A binder for the transposase zinc-ribbon domain-containing protein of Macrococcus equipercicus faces a chemically mixed site. Nonpolar side chains on helices lie beside charged groups and loops, and any polar group the binder covers must give up some of its water. The problem is to cover this surface with enough favorable contact to repay that cost.

Target sequence: MIHDFHHVSDNISFQSVKKGLRCPSCQLISDFNCHQRLFLCLSCRTIISIDQLFVQAAKEYLLIYPDRKMTKSAMYQWCNKKIPPAKIALLLKQHFKNEGRTKGTYYLELNIP

Starting design, a 63-residue minibinder: MNKKILEVVRSFKENMHLSLDETVERIYKKYGNVFSKKEIREFAEMLRKEPERIPVLEWILEQ

All structures and outcomes here are computed predictions, not measurements. The starting design meets the target with helices 1, 3 and 4. Each mutant is made from, and compared with, the best design so far, called the incumbent. Residues belong to the binder unless marked as the target's.

## Mutant 1: Q63N

Q63, in the loop that ends the binder, only grazes target S16. Asparagine keeps its amide on a shorter side chain. The Q63N interaction is predicted to lose strength against the incumbent. The mutant cannot be placed confidently on the target, and so faint an original contact does little to explain why.

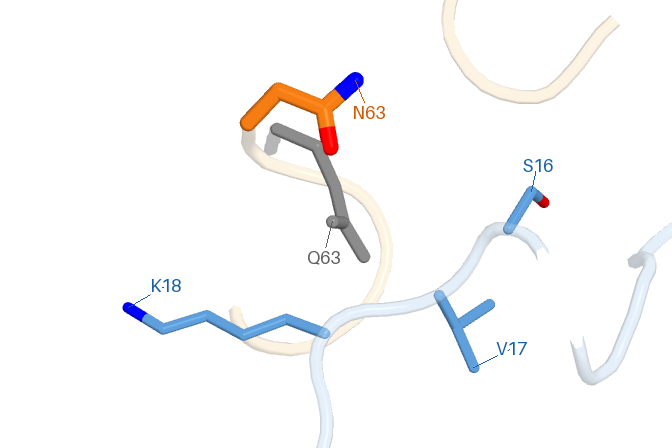
Q63N with target S16, V17 and K18, showing the old side chain in gray, the new one in orange and target residues in blue. Dashes in these pictures mark polar contacts in a single prediction; the discussion ignores those that don't recur across predictions.

## Mutant 2: I5V

I5 in helix 1 rests against target N11 and I12. After I5V, the binder is expected to hold the target more loosely than the incumbent does. No reliable binding arrangement emerges. Valine is one carbon smaller, so it may fill this contact less completely.

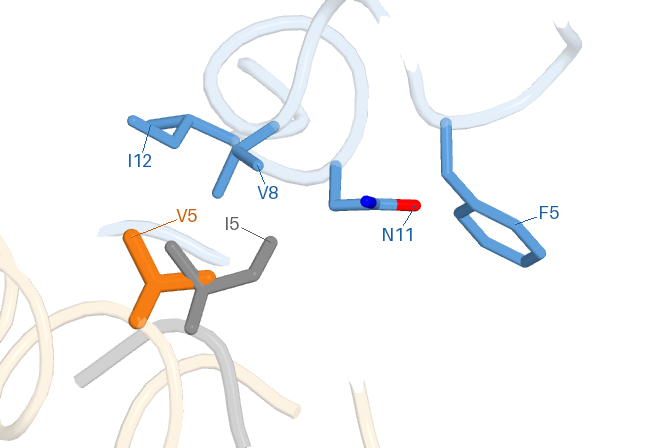
I5V beside target F5, V8, N11 and I12.

## Mutant 3: E39S

E39 in helix 3 has no persistent contact with the target, and serine removes its charge and much of its length. The computed verdict on E39S is that it destabilizes binding. The mutant's placement is uncertain, and there is no identifiable lost contact to blame.

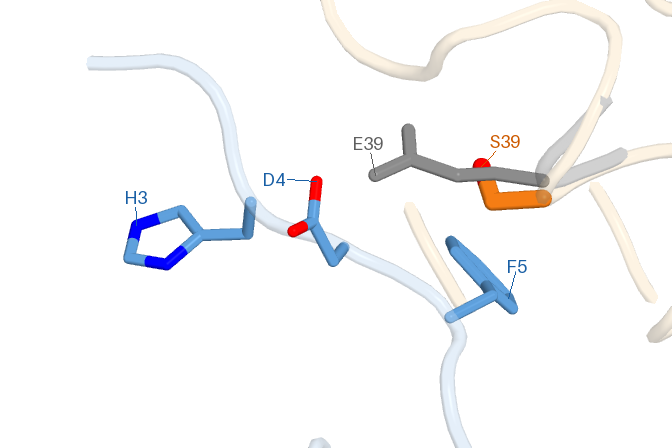
E39S, overlaid on the incumbent's pose, with target H3, D4 and F5.

## Mutant 4: F35I

F35 is a loop residue without a regular partner on the target. Isoleucine trades its aromatic ring for a branched chain. For F35I, the model expects binding to fall. It finds no convincing complex, and the contacts leave the cause open.

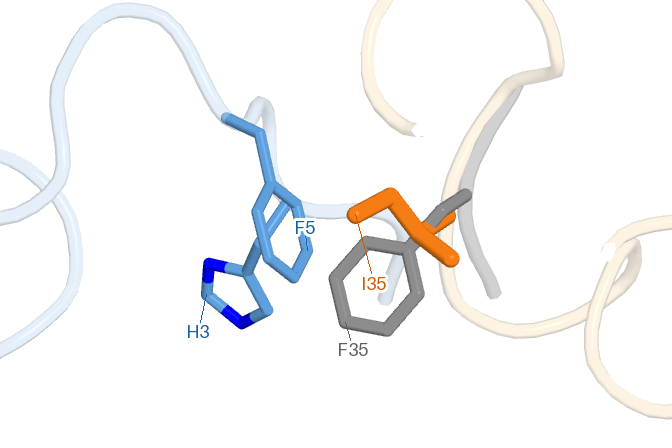
F35I, overlaid on the incumbent's pose, with target H3 and F5.

## Mutant 5: M46H

M46 in helix 3 lies against target H7. The prediction flags M46H for a possible loss of affinity. With no dependable pose, the new contacts are unknown, but a polar imidazole ring may suit this position less well than a nonpolar side chain.

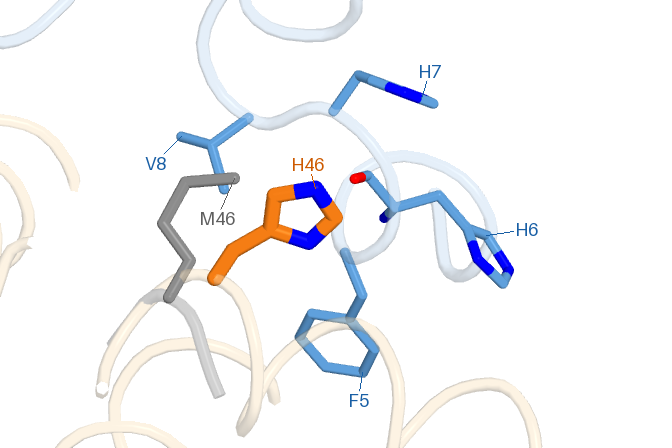
M46H near target F5, H6, H7 and V8.

## Mutant 6: E39G

This replacement removes the side chain of E39, which makes no lasting target contact from helix 3. The modelled E39G interaction is weaker than the incumbent's, again without a settled pose. Glycine and serine both favor helices less than glutamate does, so a less stable helix 3 could account for both results.

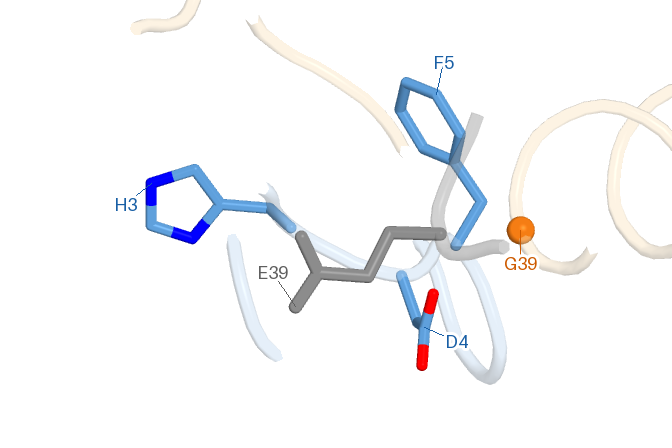
E39G with target H3, D4 and F5.

## Mutant 7: I60R

I60 in helix 4 nestles against target V17, I64 and W78, while its backbone hydrogen-bonds to that of target K18. After I60R, the binder is predicted to hold the target far more tightly than the incumbent does.

R60 keeps the backbone bond and the packing on target I64 and W78, and touches target I29 in place of V17. It adds hydrogen bonds to the backbone of target K18 and G20, plus a salt bridge with target E60. Elsewhere, N2 gains a hydrogen bond to the backbone of target S13, and L57 leaves target I64. Arginine probably fits because its hydrocarbon stem can cover nonpolar surface while its charged tip satisfies the loop backbone and a nearby acid. I60R is carried forward.

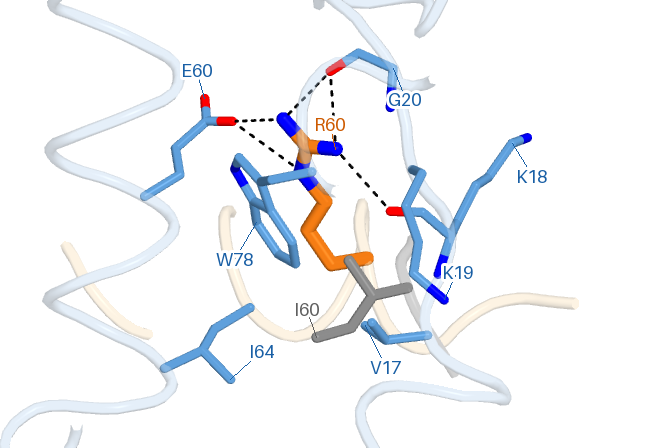
I60R among target V17, K18, K19, G20, E60, I64 and W78.

## Mutant 8: M46W and W59A

In the new incumbent, M46 in helix 3 no longer touches the target consistently, and W59 in helix 4 leans on target R22 and Q27. Together, M46W and W59A are computed to stabilize binding.

W46 spans target V8, I12 and I64, and A59 meets target I29. E50 now touches target L63, and R53 touches target I64. The backbone partner of N2 switches from target S13 to S16, while M1 loses target N11 and I5 loses target V8. The broad indole ring plausibly covers a hydrophobic patch that methionine left open, although this mutant cannot separate the two effects. Both replacements join I60R in the incumbent.

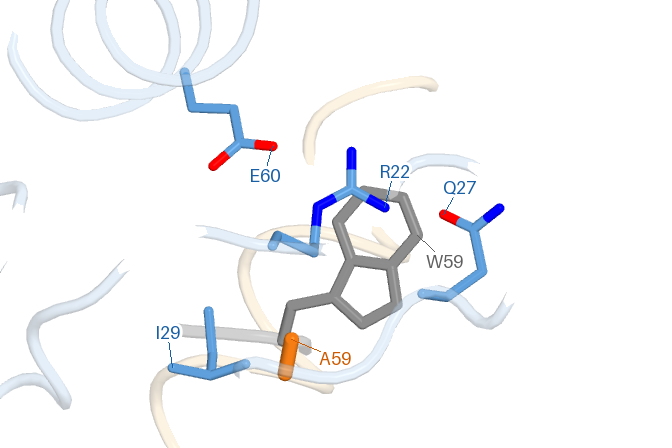
W59A with target R22, Q27, I29 and E60.

## Mutant 9: F35D and L61F

Loop residue F35 still lacks a steady partner, and L61 in helix 4 just brushes target I12 and V17. For F35D with L61F, the model expects binding to decline.

F61 packs more fully on those same residues and R60 picks up target V17, while D35 stays unengaged. Added contact evidently does not guarantee a better design. The cost might lie in a charge at position 35 or in accommodating the new ring, but the contacts do not say.

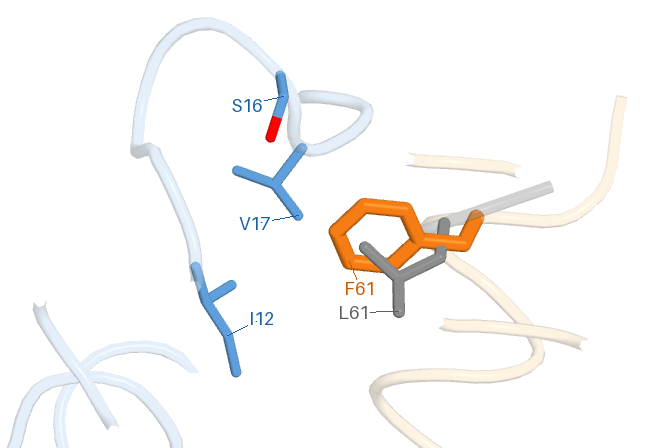
L61F beside target I12, S16 and V17.

## Mutant 10: F35L and Q63Y

F35 and Q63 both sit in loops, and neither keeps contact with the target in the incumbent. The pair F35L and Q63Y is flagged for a possible drop in predicted affinity. Neither new residue engages the target, leaving the result unexplained. Each mutant lacking F35 has fared worse, which may hint at a role within the binder, though only F35I tests that position alone.

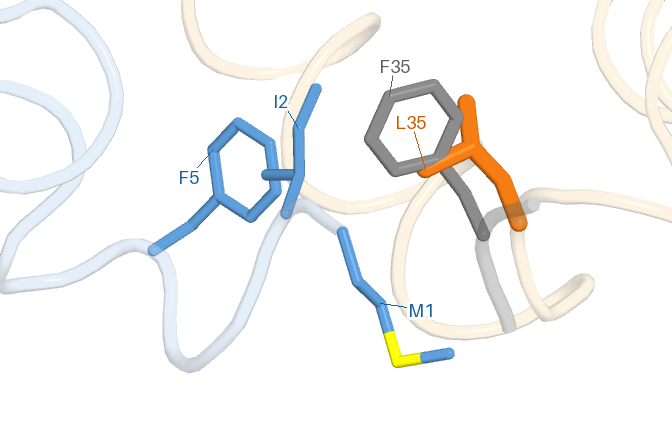
F35L with target M1, I2 and F5.

## Mutant 11: N2L and L57W

N2 in helix 1 hydrogen-bonds to the side chain and backbone of target S16. L57 in helix 4 now sits against target I12 and I64. With N2L and L57W, the interaction is predicted to lose a great deal of strength against the incumbent.

L2 touches target I12 and S16, but its side chain cannot hydrogen-bond. W57 meets target V8 and I12, and the binder shifts. V56 gains target L63 and R60 gains target V17 and I64, but F43 loses target V8 and W46 loses target I12 and I64. The lost hydrogen bonds, competition between tryptophans for one patch, or both could be responsible.

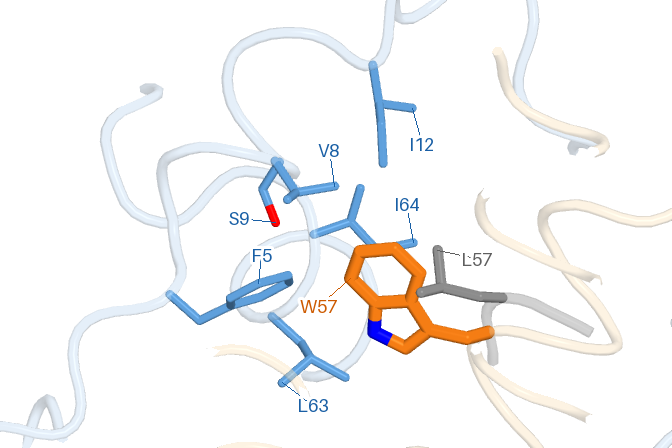
L57W among target F5, V8, S9, I12, L63 and I64.

## Mutant 12: W46L

From helix 3, W46 bridges target V8, I12 and I64. After W46L, the binder's modelled grip is looser than the incumbent's.

L46 reaches only target H7, as methionine originally did. Binder I5 and V8 settle against target V8, and E39 against target H7. Meanwhile, E50 loses target L63, R53 loses target I64, and N2 loses its bond to the backbone of target S16. Being hydrophobic is apparently not enough here: the patch seems to need the breadth of tryptophan.

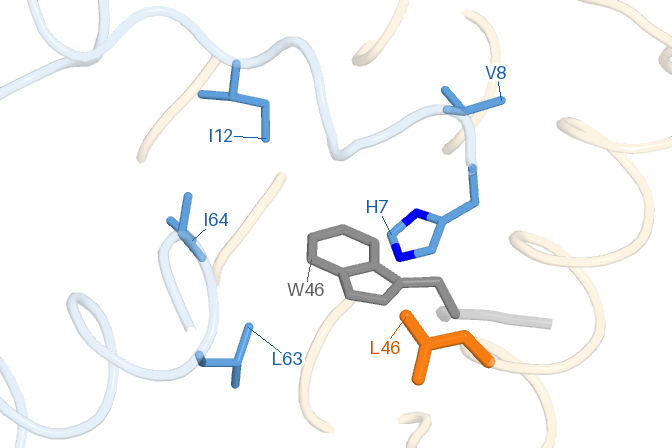
W46L with target H7, V8, I12, L63 and I64.

## Mutant 13: R53M

R53 in helix 4 lies along target L63 and I64 and hydrogen-bonds to the backbone of that leucine. The prediction classes R53M as destabilizing for binding.

M53 preserves the packing without the hydrogen bond. W46 trades target I12 and I64 for L63, and N2 loses its bond to the backbone of target S16, although M1 gains target N11 and V56 gains target R22. Arginine's polar tip may help hold the binder where W46 fits best.

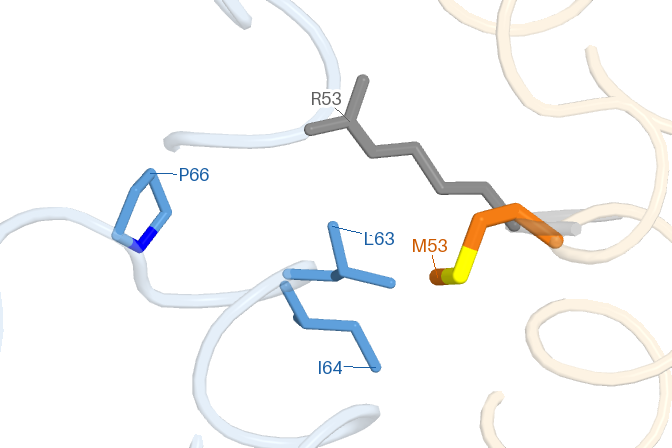
R53M beside target L63, I64 and P66.

## Mutant 14: R60A

R60 in helix 4 bonds to the backbone of target K18 and G20, rests on target I29 and W78, and pairs with target E60. For R60A, the model expects binding to fall sharply. No credible pose remains. A methyl group can supply neither the reach nor the polar bonds of arginine, which supports reading R60 as an anchor.

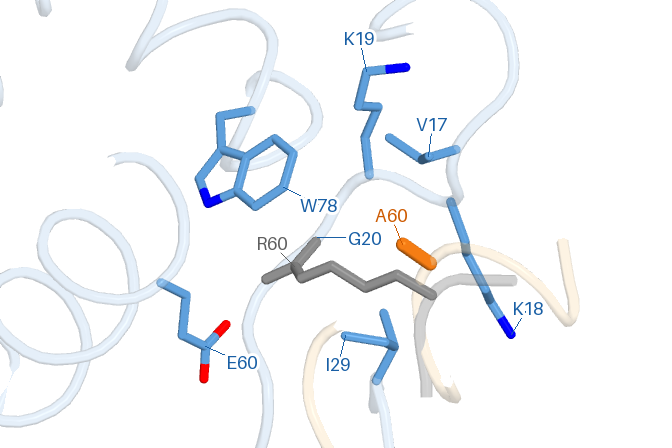
R60A, overlaid on the incumbent's pose, with target V17, K18, K19, G20, I29, E60 and W78.

## Mutant 15: W46L and R60L

Leucine replaces both W46 in helix 3, which covers target V8, I12 and I64, and R60 in helix 4, which links target K18, G20 and E60. The model flags a possible large loss of affinity and cannot position the binder with confidence. W46L is already unfavorable alone. The larger loss here suggests that nonpolar bulk at position 60 cannot stand in for arginine's hydrogen bonds and charge.

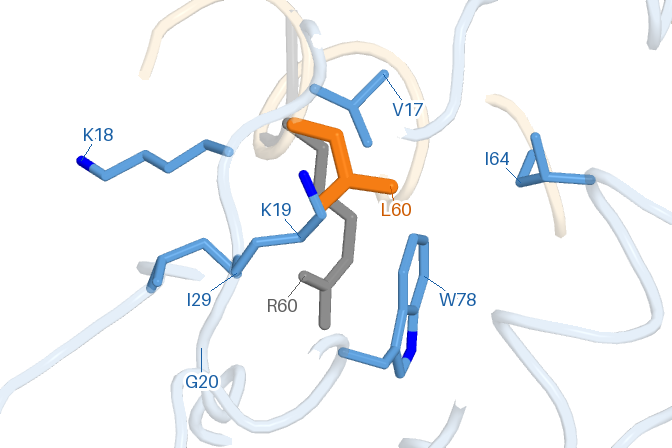
R60L, with the mutant overlaid on the incumbent's pose, among target V17, K18, K19, G20, I29, I64 and W78.

## Mutant 16: E62S

E62, in the terminal loop, makes only glancing contact with target K18. The E62S interaction is predicted to keep about the strength of the incumbent. S62 skims the same lysine, suggesting that these opposite charges contribute little as a pair. The incumbent retains E62.

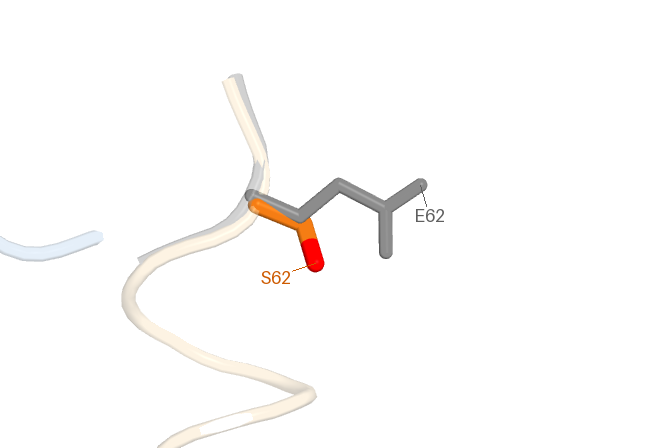
E62S, with no target residue near enough to be drawn.

## Mutant 17: F43Y

F43 in helix 3 presses on target V8, and tyrosine adds a hydroxyl to its ring. After F43Y, the binder is expected to hold on about as tightly as the incumbent does.

Y43 keeps that packing and hydrogen-bonds to target N11, while R53 loses target I64 and L57 loses target I12. The new bond may merely offset the lost packing or the cost of shedding water. F43 stays.

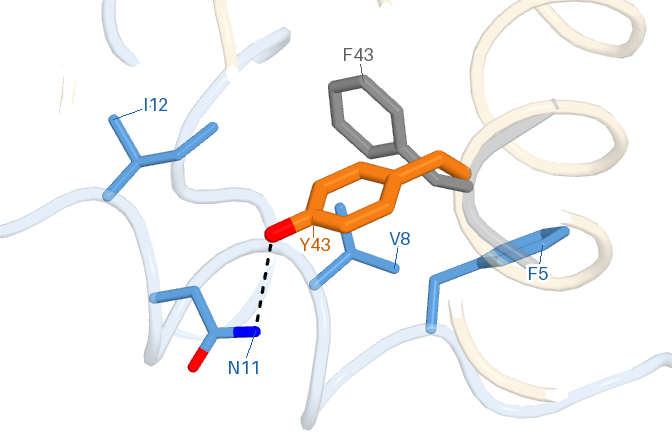
F43Y near target F5, V8, N11 and I12.

## Mutant 18: E39L and R53E

In the incumbent, E39 in helix 3 touches target F5. R53 in helix 4 contacts target L63 and I64 and bonds to the former's backbone. The computed verdict on E39L with R53E is strongly destabilizing for binding.

The binder shifts, with L39 on target H7 and V8 and E53 on target L63 alone. W46 exchanges target I12 and I64 for L63, and N2 loses its bond to the backbone of target S16, while M1 gains target N11 and R60 gains target I64. Glutamate cannot donate arginine's hydrogen bond, and the resemblance to R53M suggests a shared cause, though E39L may also contribute.

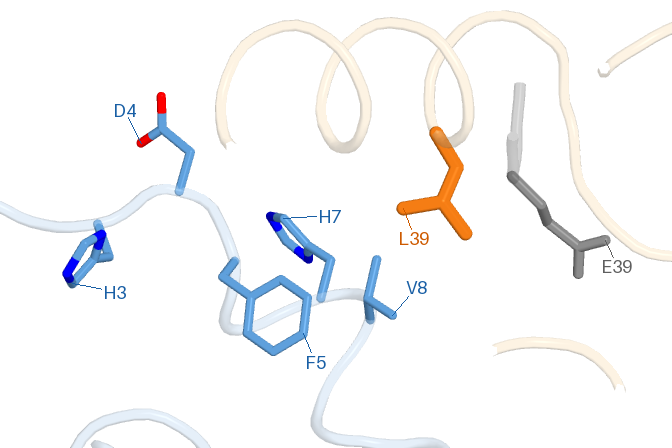
E39L with target H3, D4, F5, H7 and V8.

## Mutant 19: E50Y

E50, in the loop between helices 3 and 4, rests against target L63. For E50Y, the model expects binding to hold roughly level. Y50 touches the same leucine and finds no new partner, so the ring seems to add little. The replacement is not kept.

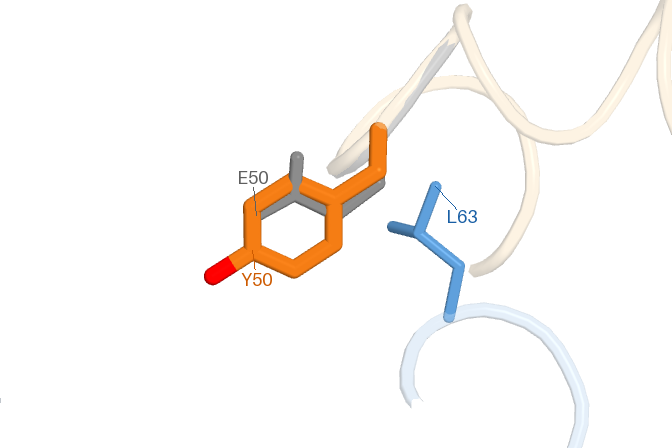
E50Y beside target L63.

## What the predictions favor

The best design overall is mutant 8, which carries M46W, W59A and I60R and is predicted to bind far better than the starting design.

Final sequence: MNKKILEVVRSFKENMHLSLDETVERIYKKYGNVFSKKEIREFAEWLRKEPERIPVLEARLEQ

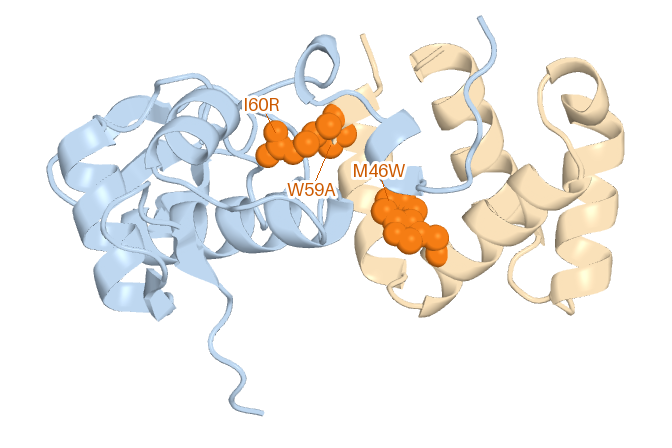
The final complex, with the target in pale blue, the binder in pale orange and the side chains from M46W, W59A and I60R as orange spheres.

Above all, the predictions favor arginine at binder position 60, where it combines nonpolar packing, hydrogen bonds to the backbone of target K18 and G20, and a salt bridge with target E60. They also favor a broad aromatic side chain, tryptophan, at position 46 to span target V8, I12 and I64, and arginine at position 53 to bond to the backbone of target L63.

Around these, the favored design keeps N2 bonded to target S16 and the moderately sized L57 on target I12 and I64, although these positions are tested only together. Alanine is accommodated at position 59, with no separate evidence of benefit. Tyrosine at 43 or 50 and serine at 62 leave predicted binding about the same.

The predictions argue against small or purely nonpolar residues at 60, smaller side chains at 46, loss of the hydrogen-bond donor at 53 and, less certainly, extra bulk at 57 or 61. They also discourage shortening I5 or assuming that F35, E39 and Q63 are free to change because they touch the target so little. As modelled, this target wants its hydrophobic patch covered and the neighboring backbone groups and acid met by long, positively charged hydrogen-bond donors.